Designing an antibody Fv against a phage-related protein from Persephonella

The target is a phage-related protein from Persephonella, possibly a single domain of it: MAEILVLTDDKVYRLYILDSVVKDIDKLKDKRSIKSIKIGIGRLAERIPNKPEQWESIKGCENLFELKIKPYRLACYVKGMDILILHIWRVQKNMSKQKRVDIEKACRIAKEVKDEFEKLVRGI

The starting Fv, with its heavy and light chains each numbered sequentially: VH: QVQLVQSGAEVKKPGASVKVSCKASGYTLTFQVVHWVRQAPGQRLEWMGWIYVYNGETKYSQKFQGRVTITRDTSASTAYMELSSLRSEDTAVYYCAGSNSFLPLLTSMSYWGQGTLVTVSS VL: DIQMTQSPSTLSASVGDRVTITCRASQSIDDDLAWYQQKPGKAPKLLIYDASSLQSGVPSRFSGSGSGTEFTLTISSLQPDDFATYYCQQVYDEPATFGQGTKVEIK

Predicted structure:
Amino acid sequence: MAEILVLTDDKVYRLYILDSVVKDIDKLKDKRSIKSIKIGIGRLAERIPNKPEQWESIKGCENLFELKIKPYRLACYVKGMDILILHIWRVQKNMSKQKRVDIEKACRIAKEVKDEFEKLVRGI
Amino acid sequence: QVQLVQSGAEVKKPGASVKVSCKASGYTLTFQVVHWVRQAPGQRLEWMGWIYVYNGETKYSQKFQGRVTITRDTSASTAYMELSSLRSEDTAVYYCAGSNSFLPLLTSMSYWGQGTLVTVSS
Amino acid sequence: DIQMTQSPSTLSASVGDRVTITCRASQSIDDDLAWYQQKPGKAPKLLIYDASSLQSGVPSRFSGSGSGTEFTLTISSLQPDDFATYYCQQVYDEPATFGQGTKVEIK
């Protein structure tokens, strides 16, 4: 089971991330992509974006949203002021089946970590 | 209230080594990049390298490659910089600095330690 | 290495003056530029990040602009607390080089 890591605890939102997502971002090796993702996550700690091209609920998955950092998406589980980043994927043109696979994976991960995450949030 | 507290001033002879510590309080270092920056008297700030605390990955300025070692102790929320084969031109104030950033990425430095004067004299 | 060149090296100004400091990079660094204030015996203090974003707790009289190779720090109305040395820094690529500094002195 992937480990839940505390990302920030001194901002408007408390951010958490799965260690698997950290490893996936690390594999990118492209500094510009990593920087874009980091900036987008940093902004999320201060405010949830108010534009659908930046932030959108994931249909069929309770409390799950996608943060859009072109060409990447991050699946975010939101519980009040606590946000868990649990999956990242690259959006590819003409690959609607791949998008559905990644959304289904995010939903599955969310179900797997929900209880642990909510316990961690309460124990804080 | 983030604080970076560095170890005290040091006087060294040429050829010796110095190890400066940088202890964080008020926030978690786990996903921080800790930079080391020095400033010789009357000179500009000079970037030496960084460490990504989570996995211990480092990058060093080519100028210091082979002489500088940056390490961390995650349980103590502390980073270290060791500079070996000291010369008189290494006399400087050494700073640690970090930012609210979770990936091993070069960013601006939001938090600074108070500085550690290292004097190298014969 | 990316060279950072500030101008002027020294600037004399009076309280209330509008102060402008420029910073030039030897290659494009997009907006990966920070500005710092440093007073004697003290650590640098971050003023501006990403070329134009004001750091929390920094007075609004400080502003930054520019992208690519040319950047400007502006103090709209100089205050007594603003007499210090100012450094730009690129954070585009390692080594994260600083400019040589601009000392702002009382006239």

All structures and binding outcomes here are computational predictions, and none comes from an assay.

Following heavy N100Q/S101Q/L103R, predicted binding to the target is sharply reduced. All three positions lie in CDR-H3. In the starting design, heavy N100 only grazes target K11, heavy S101 hydrogen-bonds to target K38, and heavy L103 rests against target I25, I34 and K38 while making a backbone hydrogen bond to K38. The variant cannot be placed reliably, so it has no contacts to compare. An arginine between hydrophobic residues and a lysine is a plausible culprit, but the mutations are not tested separately. The starting design remains the baseline.

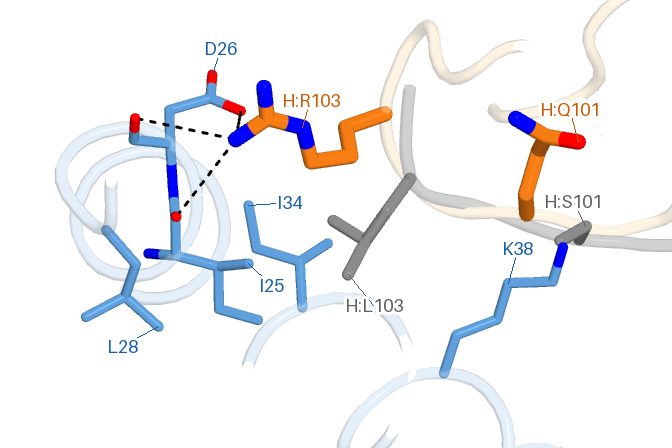
Heavy L103R and S101Q near target I25, D26, L28, I34 and K38, with old side chains in gray, new ones in orange and target residues in blue. In every panel, a dashed line is a polar contact in that particular model; only those that persist from model to model count as bonds in the text.

Introducing heavy Y52R into the binder greatly increases its predicted affinity. The tyrosine, in CDR-H2, only brushes target V22, whereas the arginine forms a salt bridge with D26 on a target helix. The binder also shifts: heavy F102 reaches target V22 and heavy L106 engages target I34 and K38, while some contacts of heavy F31, L103 and L105 lapse. The gain probably reflects both the charge pair and the new seating. This variant becomes the baseline.

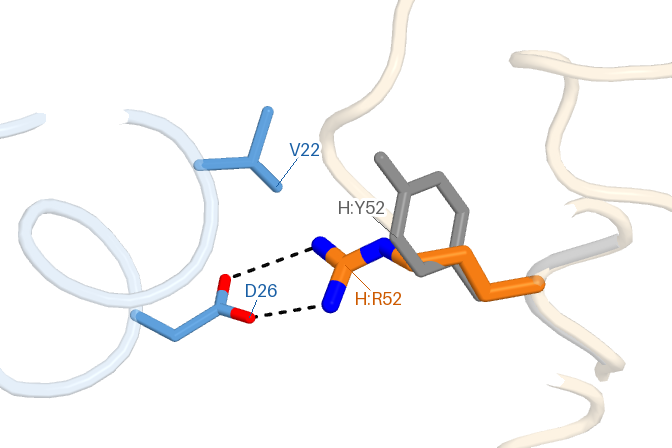
Heavy Y52R beside target V22 and D26, with the old binder laid onto the new pose.

According to the prediction, the heavy Y54L variant binds worse than the baseline. The CDR-H2 tyrosine spans target L5, on a strand, and D19, on a helix, while leucine keeps only L5. A new hydrogen bond from heavy N55 to target D19 does not appear to compensate, and light D50 loses its salt bridge to target K35. The longer aromatic side chain seems better suited to this gap, and it stays.

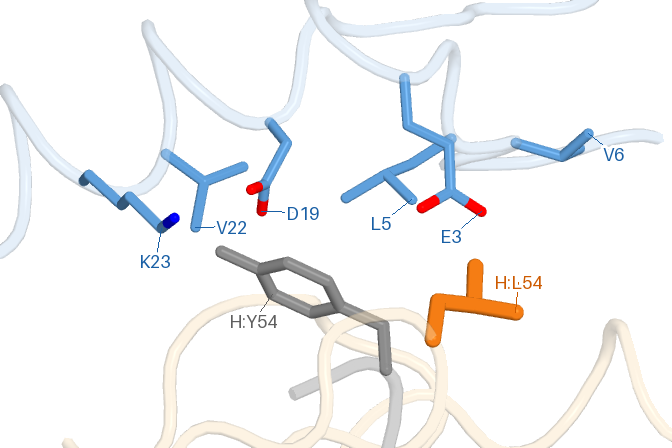
Heavy Y54L among target L5, D19, V22 and their neighbors.

If light D93Y is made, binding is likely to be comparable to the baseline. The CDR-L3 aspartate forms a salt bridge with target K31, which the tyrosine hardly reaches. Meanwhile, light D30 replaces light D50 as a partner of target K35. The lost bridge seems to be worth little, perhaps because water competes for such charge pairs. The mutation is not kept.

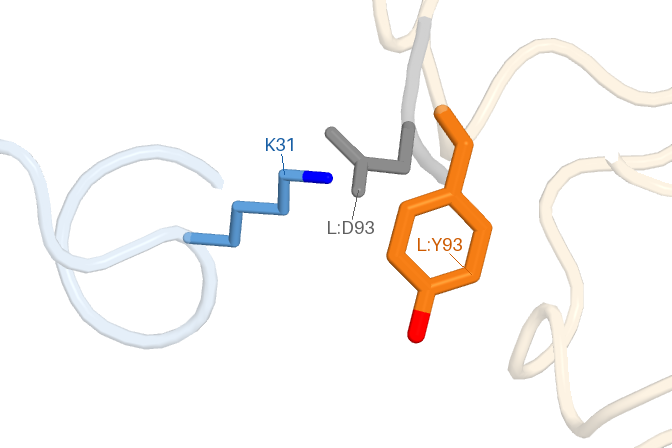
Light D93Y beside target K31.

For heavy L103P, the prediction is much weaker binding. Leucine lies against target I34 and K38, while proline retains only I34. The binder shifts, and although heavy F31 and L105 gain contacts, heavy Y54, F102 and L106 each lose one. Proline is shorter and restricts the backbone, so it may distort CDR-H3 as well as cover less of the target. The baseline keeps its leucine.

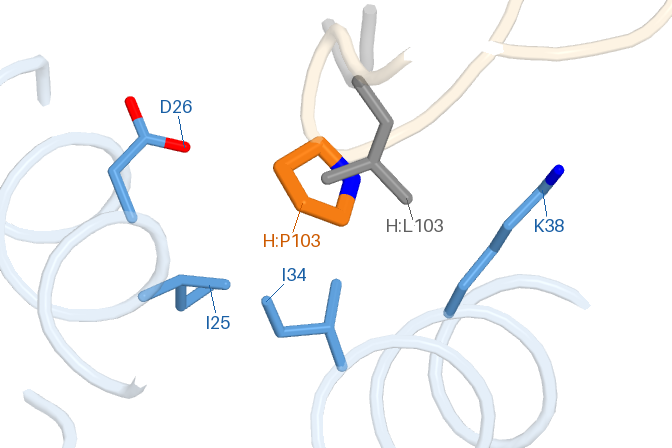
Heavy L103P near target I25, D26, I34 and K38.

Following heavy F102P, modelled binding is reduced. The phenylalanine sits against target L7, V22 and I25, and the proline against L5, L7 and V22. The pose moves so that heavy P104 meets target I25, D26 and I34, displacing heavy L103 and L106 from I34, and L106 loses its backbone hydrogen bond to target K38. Being nonpolar is apparently not enough at this position, where size and loop shape probably matter too. The mutation is dropped.

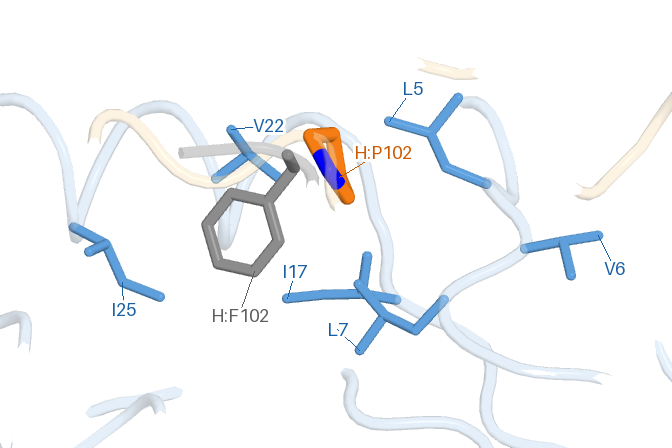
Heavy F102P among target L5, V6, L7, I17, V22 and I25.

Introducing heavy L29N/T30D/L106F increases predicted affinity. In CDR-H1, neither heavy L29 nor T30 has a lasting contact with the target. Their replacements lie along a target strand: N29 touches V6 and hydrogen-bonds to the backbone of L7, while D30 touches L5 and hydrogen-bonds to the backbone of V6, through its own backbone as well. In CDR-H3, heavy F106 keeps the leucine's contacts with target I34, K35 and K38 and extends to K31, as a broad ring can along the nonpolar stems of lysines. Heavy T28 also gains a hydrogen bond to target D9. Either loop could account for the improvement, and all three mutations enter the baseline.

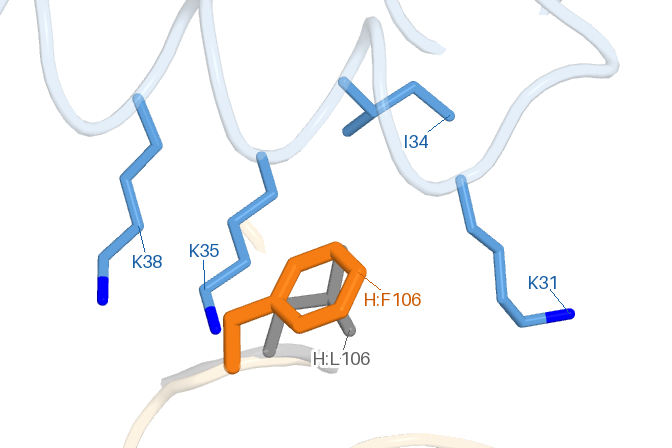
Heavy L106F against target K31, I34, K35 and K38.

According to the prediction, the variant combining heavy R52L/F106S with light D30L binds far worse than the baseline. No dependable pose emerges. Leucine cannot reproduce the salt bridge from heavy R52 to target D26, and serine is too small to cover the helical surface beneath heavy F106. Light D30 has only a marginal contact with target K35, so the heavy mutations are the likelier causes, though none is isolated here. All three are discarded.

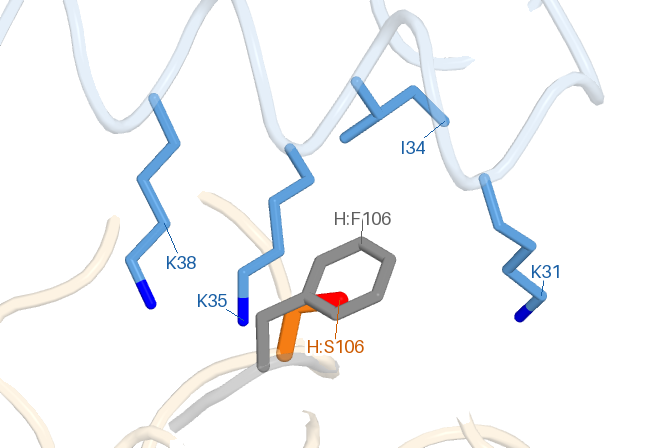
Heavy F106S near target K31, I34, K35 and K38.

If heavy M109F is made, binding is likely to stay about the same. Neither side chain at this CDR-H3 position makes steady contact with the target, so the ring has no evident partner. Heavy D30 picks up a contact with target V6, to no clear effect. The baseline is unchanged.

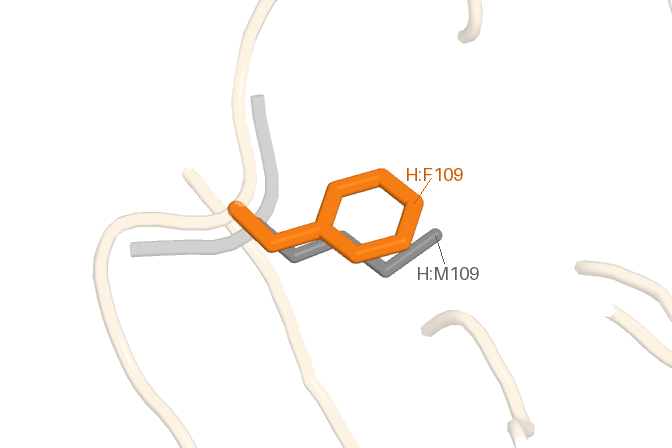
Heavy M109F, with no target residue close enough to be drawn.

For heavy F31R/F102K together with light D31Y, the computed result is greatly weakened binding. In the baseline, heavy F31 nestles against target L5, V6, L7, I17 and V22, heavy F102 against target L7, I25 and I41, and light D31 forms a salt bridge with target K35. The variant has no trustworthy pose. Placing positive charges on a hydrophobic patch would be costly, although the loss of the light-chain aspartate may contribute. None of these mutations is kept.

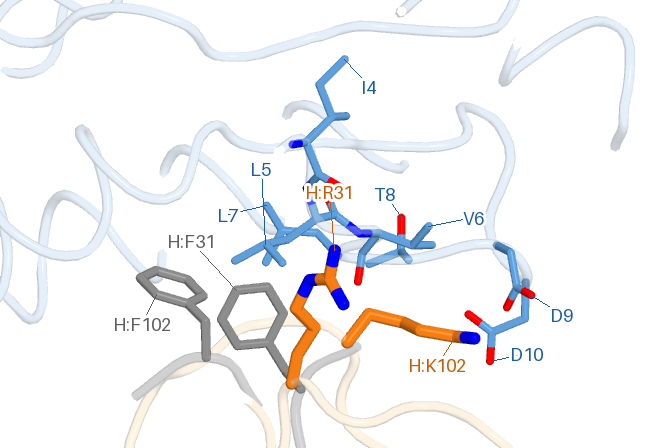
Heavy F31R and F102K near target I4 through D10, with the variant laid onto the earlier design's pose.

Following light A96L, predicted binding is essentially unaltered. This CDR-L3 position stays clear of the target with either residue, so the added bulk has nothing there to grip. The alanine remains.

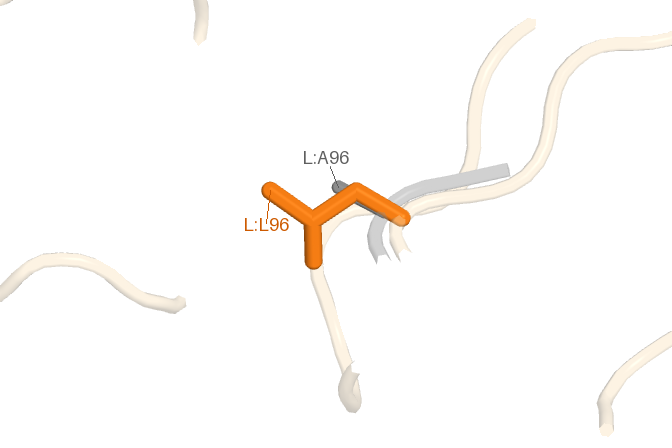
Light A96L, with no target residue near enough to be shown.

Introducing heavy E57K raises the binder's predicted affinity. The CDR-H2 glutamate puts a negative charge close to target D26. The lysine rests against D26 without a distinct salt bridge, so the likely benefit is relief of repulsion and a more positive local environment. Heavy Y54 also regains contact with target D19 and hydrogen-bonds to it. This variant becomes the baseline.

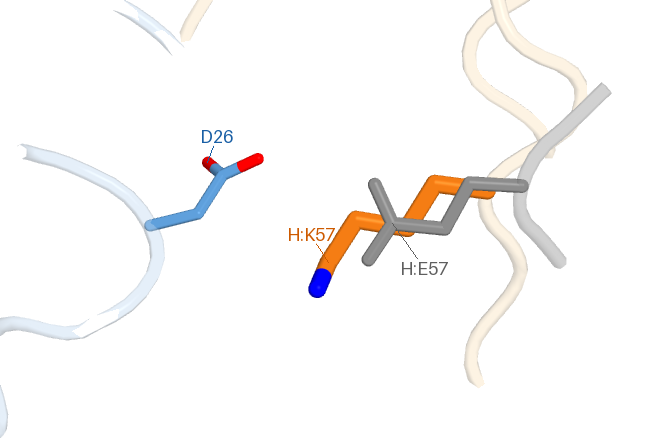
Heavy E57K beside target D26.

According to the prediction, the heavy R52N variant binds far worse than the baseline. Asparagine, short and neutral, loses the salt bridge to target D26 and finds no other steady contact. Heavy K57 also leaves D26, heavy Y54 leaves target V22, and light Y92 leaves target K31. The arginine thus appears to anchor the interface in a way the nearby lysine cannot, and it is retained.

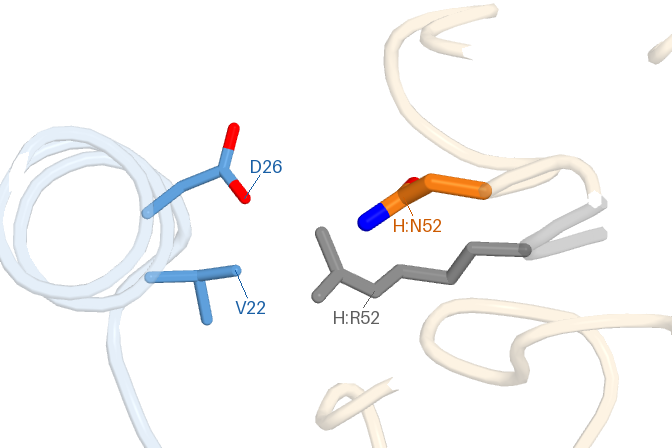
Heavy R52N near target V22 and D26.

If heavy D30T is made, binding is likely to be comparable. Restoring threonine gives up the hydrogen bonds to target V6, but the residue now lies along target V6, L7 and T8, and heavy F102 gains target I17. The aspartate therefore seems dispensable in this background, suggesting that the earlier gain owes more to heavy N29, F106 or both. The baseline keeps D30.

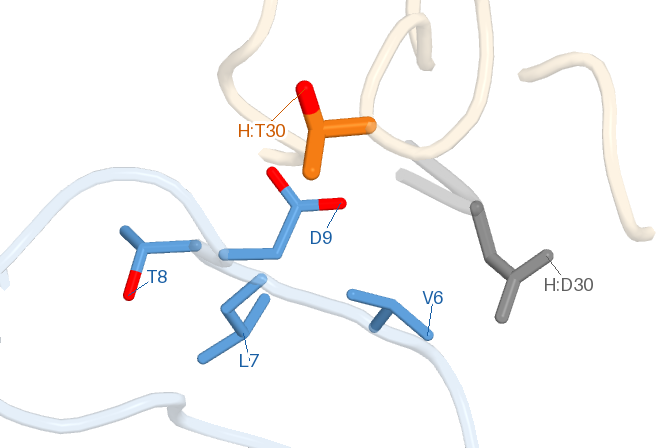
Heavy D30T along target V6, L7, T8 and D9, with the old binder laid onto the new pose.

For light D30E, the prediction is no real change in binding. The longer glutamate turns a glancing CDR-L1 contact with target K35 into a salt bridge. Light D31 and D32 already pair with that lysine, so another acid may be redundant. The mutation is not adopted.

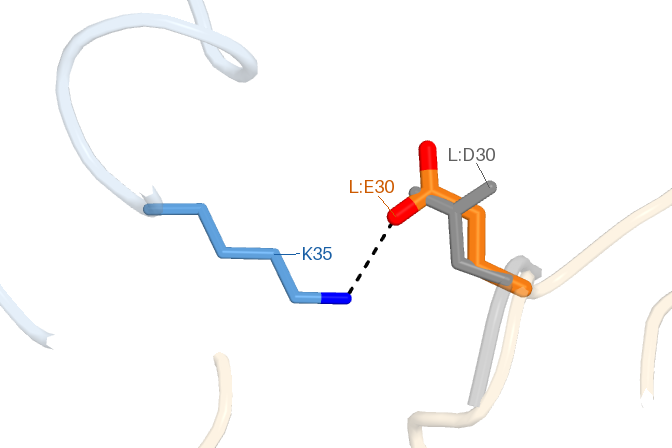
Light D30E beside target K35.

The best design overall carries heavy L29N/T30D/Y52R/E57K/L106F and the original light chain. Its interface is modelled with confidence, and it is predicted to bind far better than the start.

Its sequence is: VH: QVQLVQSGAEVKKPGASVKVSCKASGYTNDFQVVHWVRQAPGQRLEWMGWIRVYNGKTKYSQKFQGRVTITRDTSASTAYMELSSLRSEDTAVYYCAGSNSFLPLFTSMSYWGQGTLVTVSS VL: DIQMTQSPSTLSASVGDRVTITCRASQSIDDDLAWYQQKPGKAPKLLIYDASSLQSGVPSRFSGSGSGTEFTLTISSLQPDDFATYYCQQVYDEPATFGQGTKVEIK

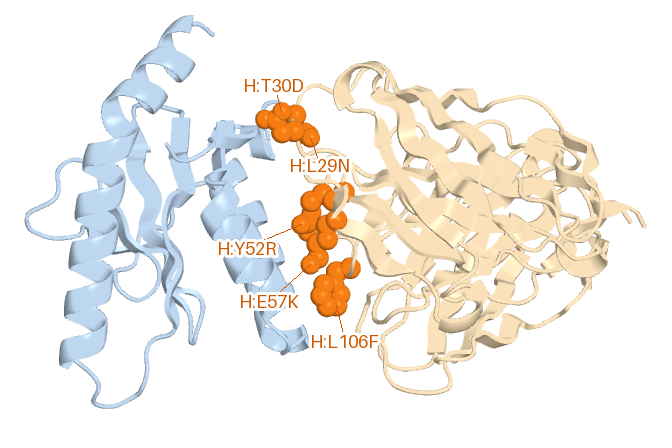
The whole final complex, with the target in pale blue, the binder in pale orange and side chains that differ from the start as orange spheres.

The predictions favor positive charge facing target D26: above all arginine at heavy 52, supported by lysine instead of glutamate at heavy 57. They favor large nonpolar side chains on the patch formed by target L5, L7, I17, V22, I25 and I41, supplied here by heavy F31 and F102, with tyrosine at heavy 54 bridging target L5 and D19. Against target I34 and the lysines around it, they favor leucine at heavy 103. Phenylalanine at heavy 106 and asparagine at heavy 29, the latter beside the target strand, belong to the best design, though their separate contributions are unknown.

Light-chain acids complement target K31 and K35, but removing a bridge to K31 or adding one to K35 changes predicted binding little, as does enlarging residues that miss the target. The predictions argue against proline at heavy 102 or 103, leucine at heavy 54 and giving up the arginine at heavy 52. Less directly, since the evidence comes from combined mutations, they also argue against positive charges at heavy 31, 102 and 103.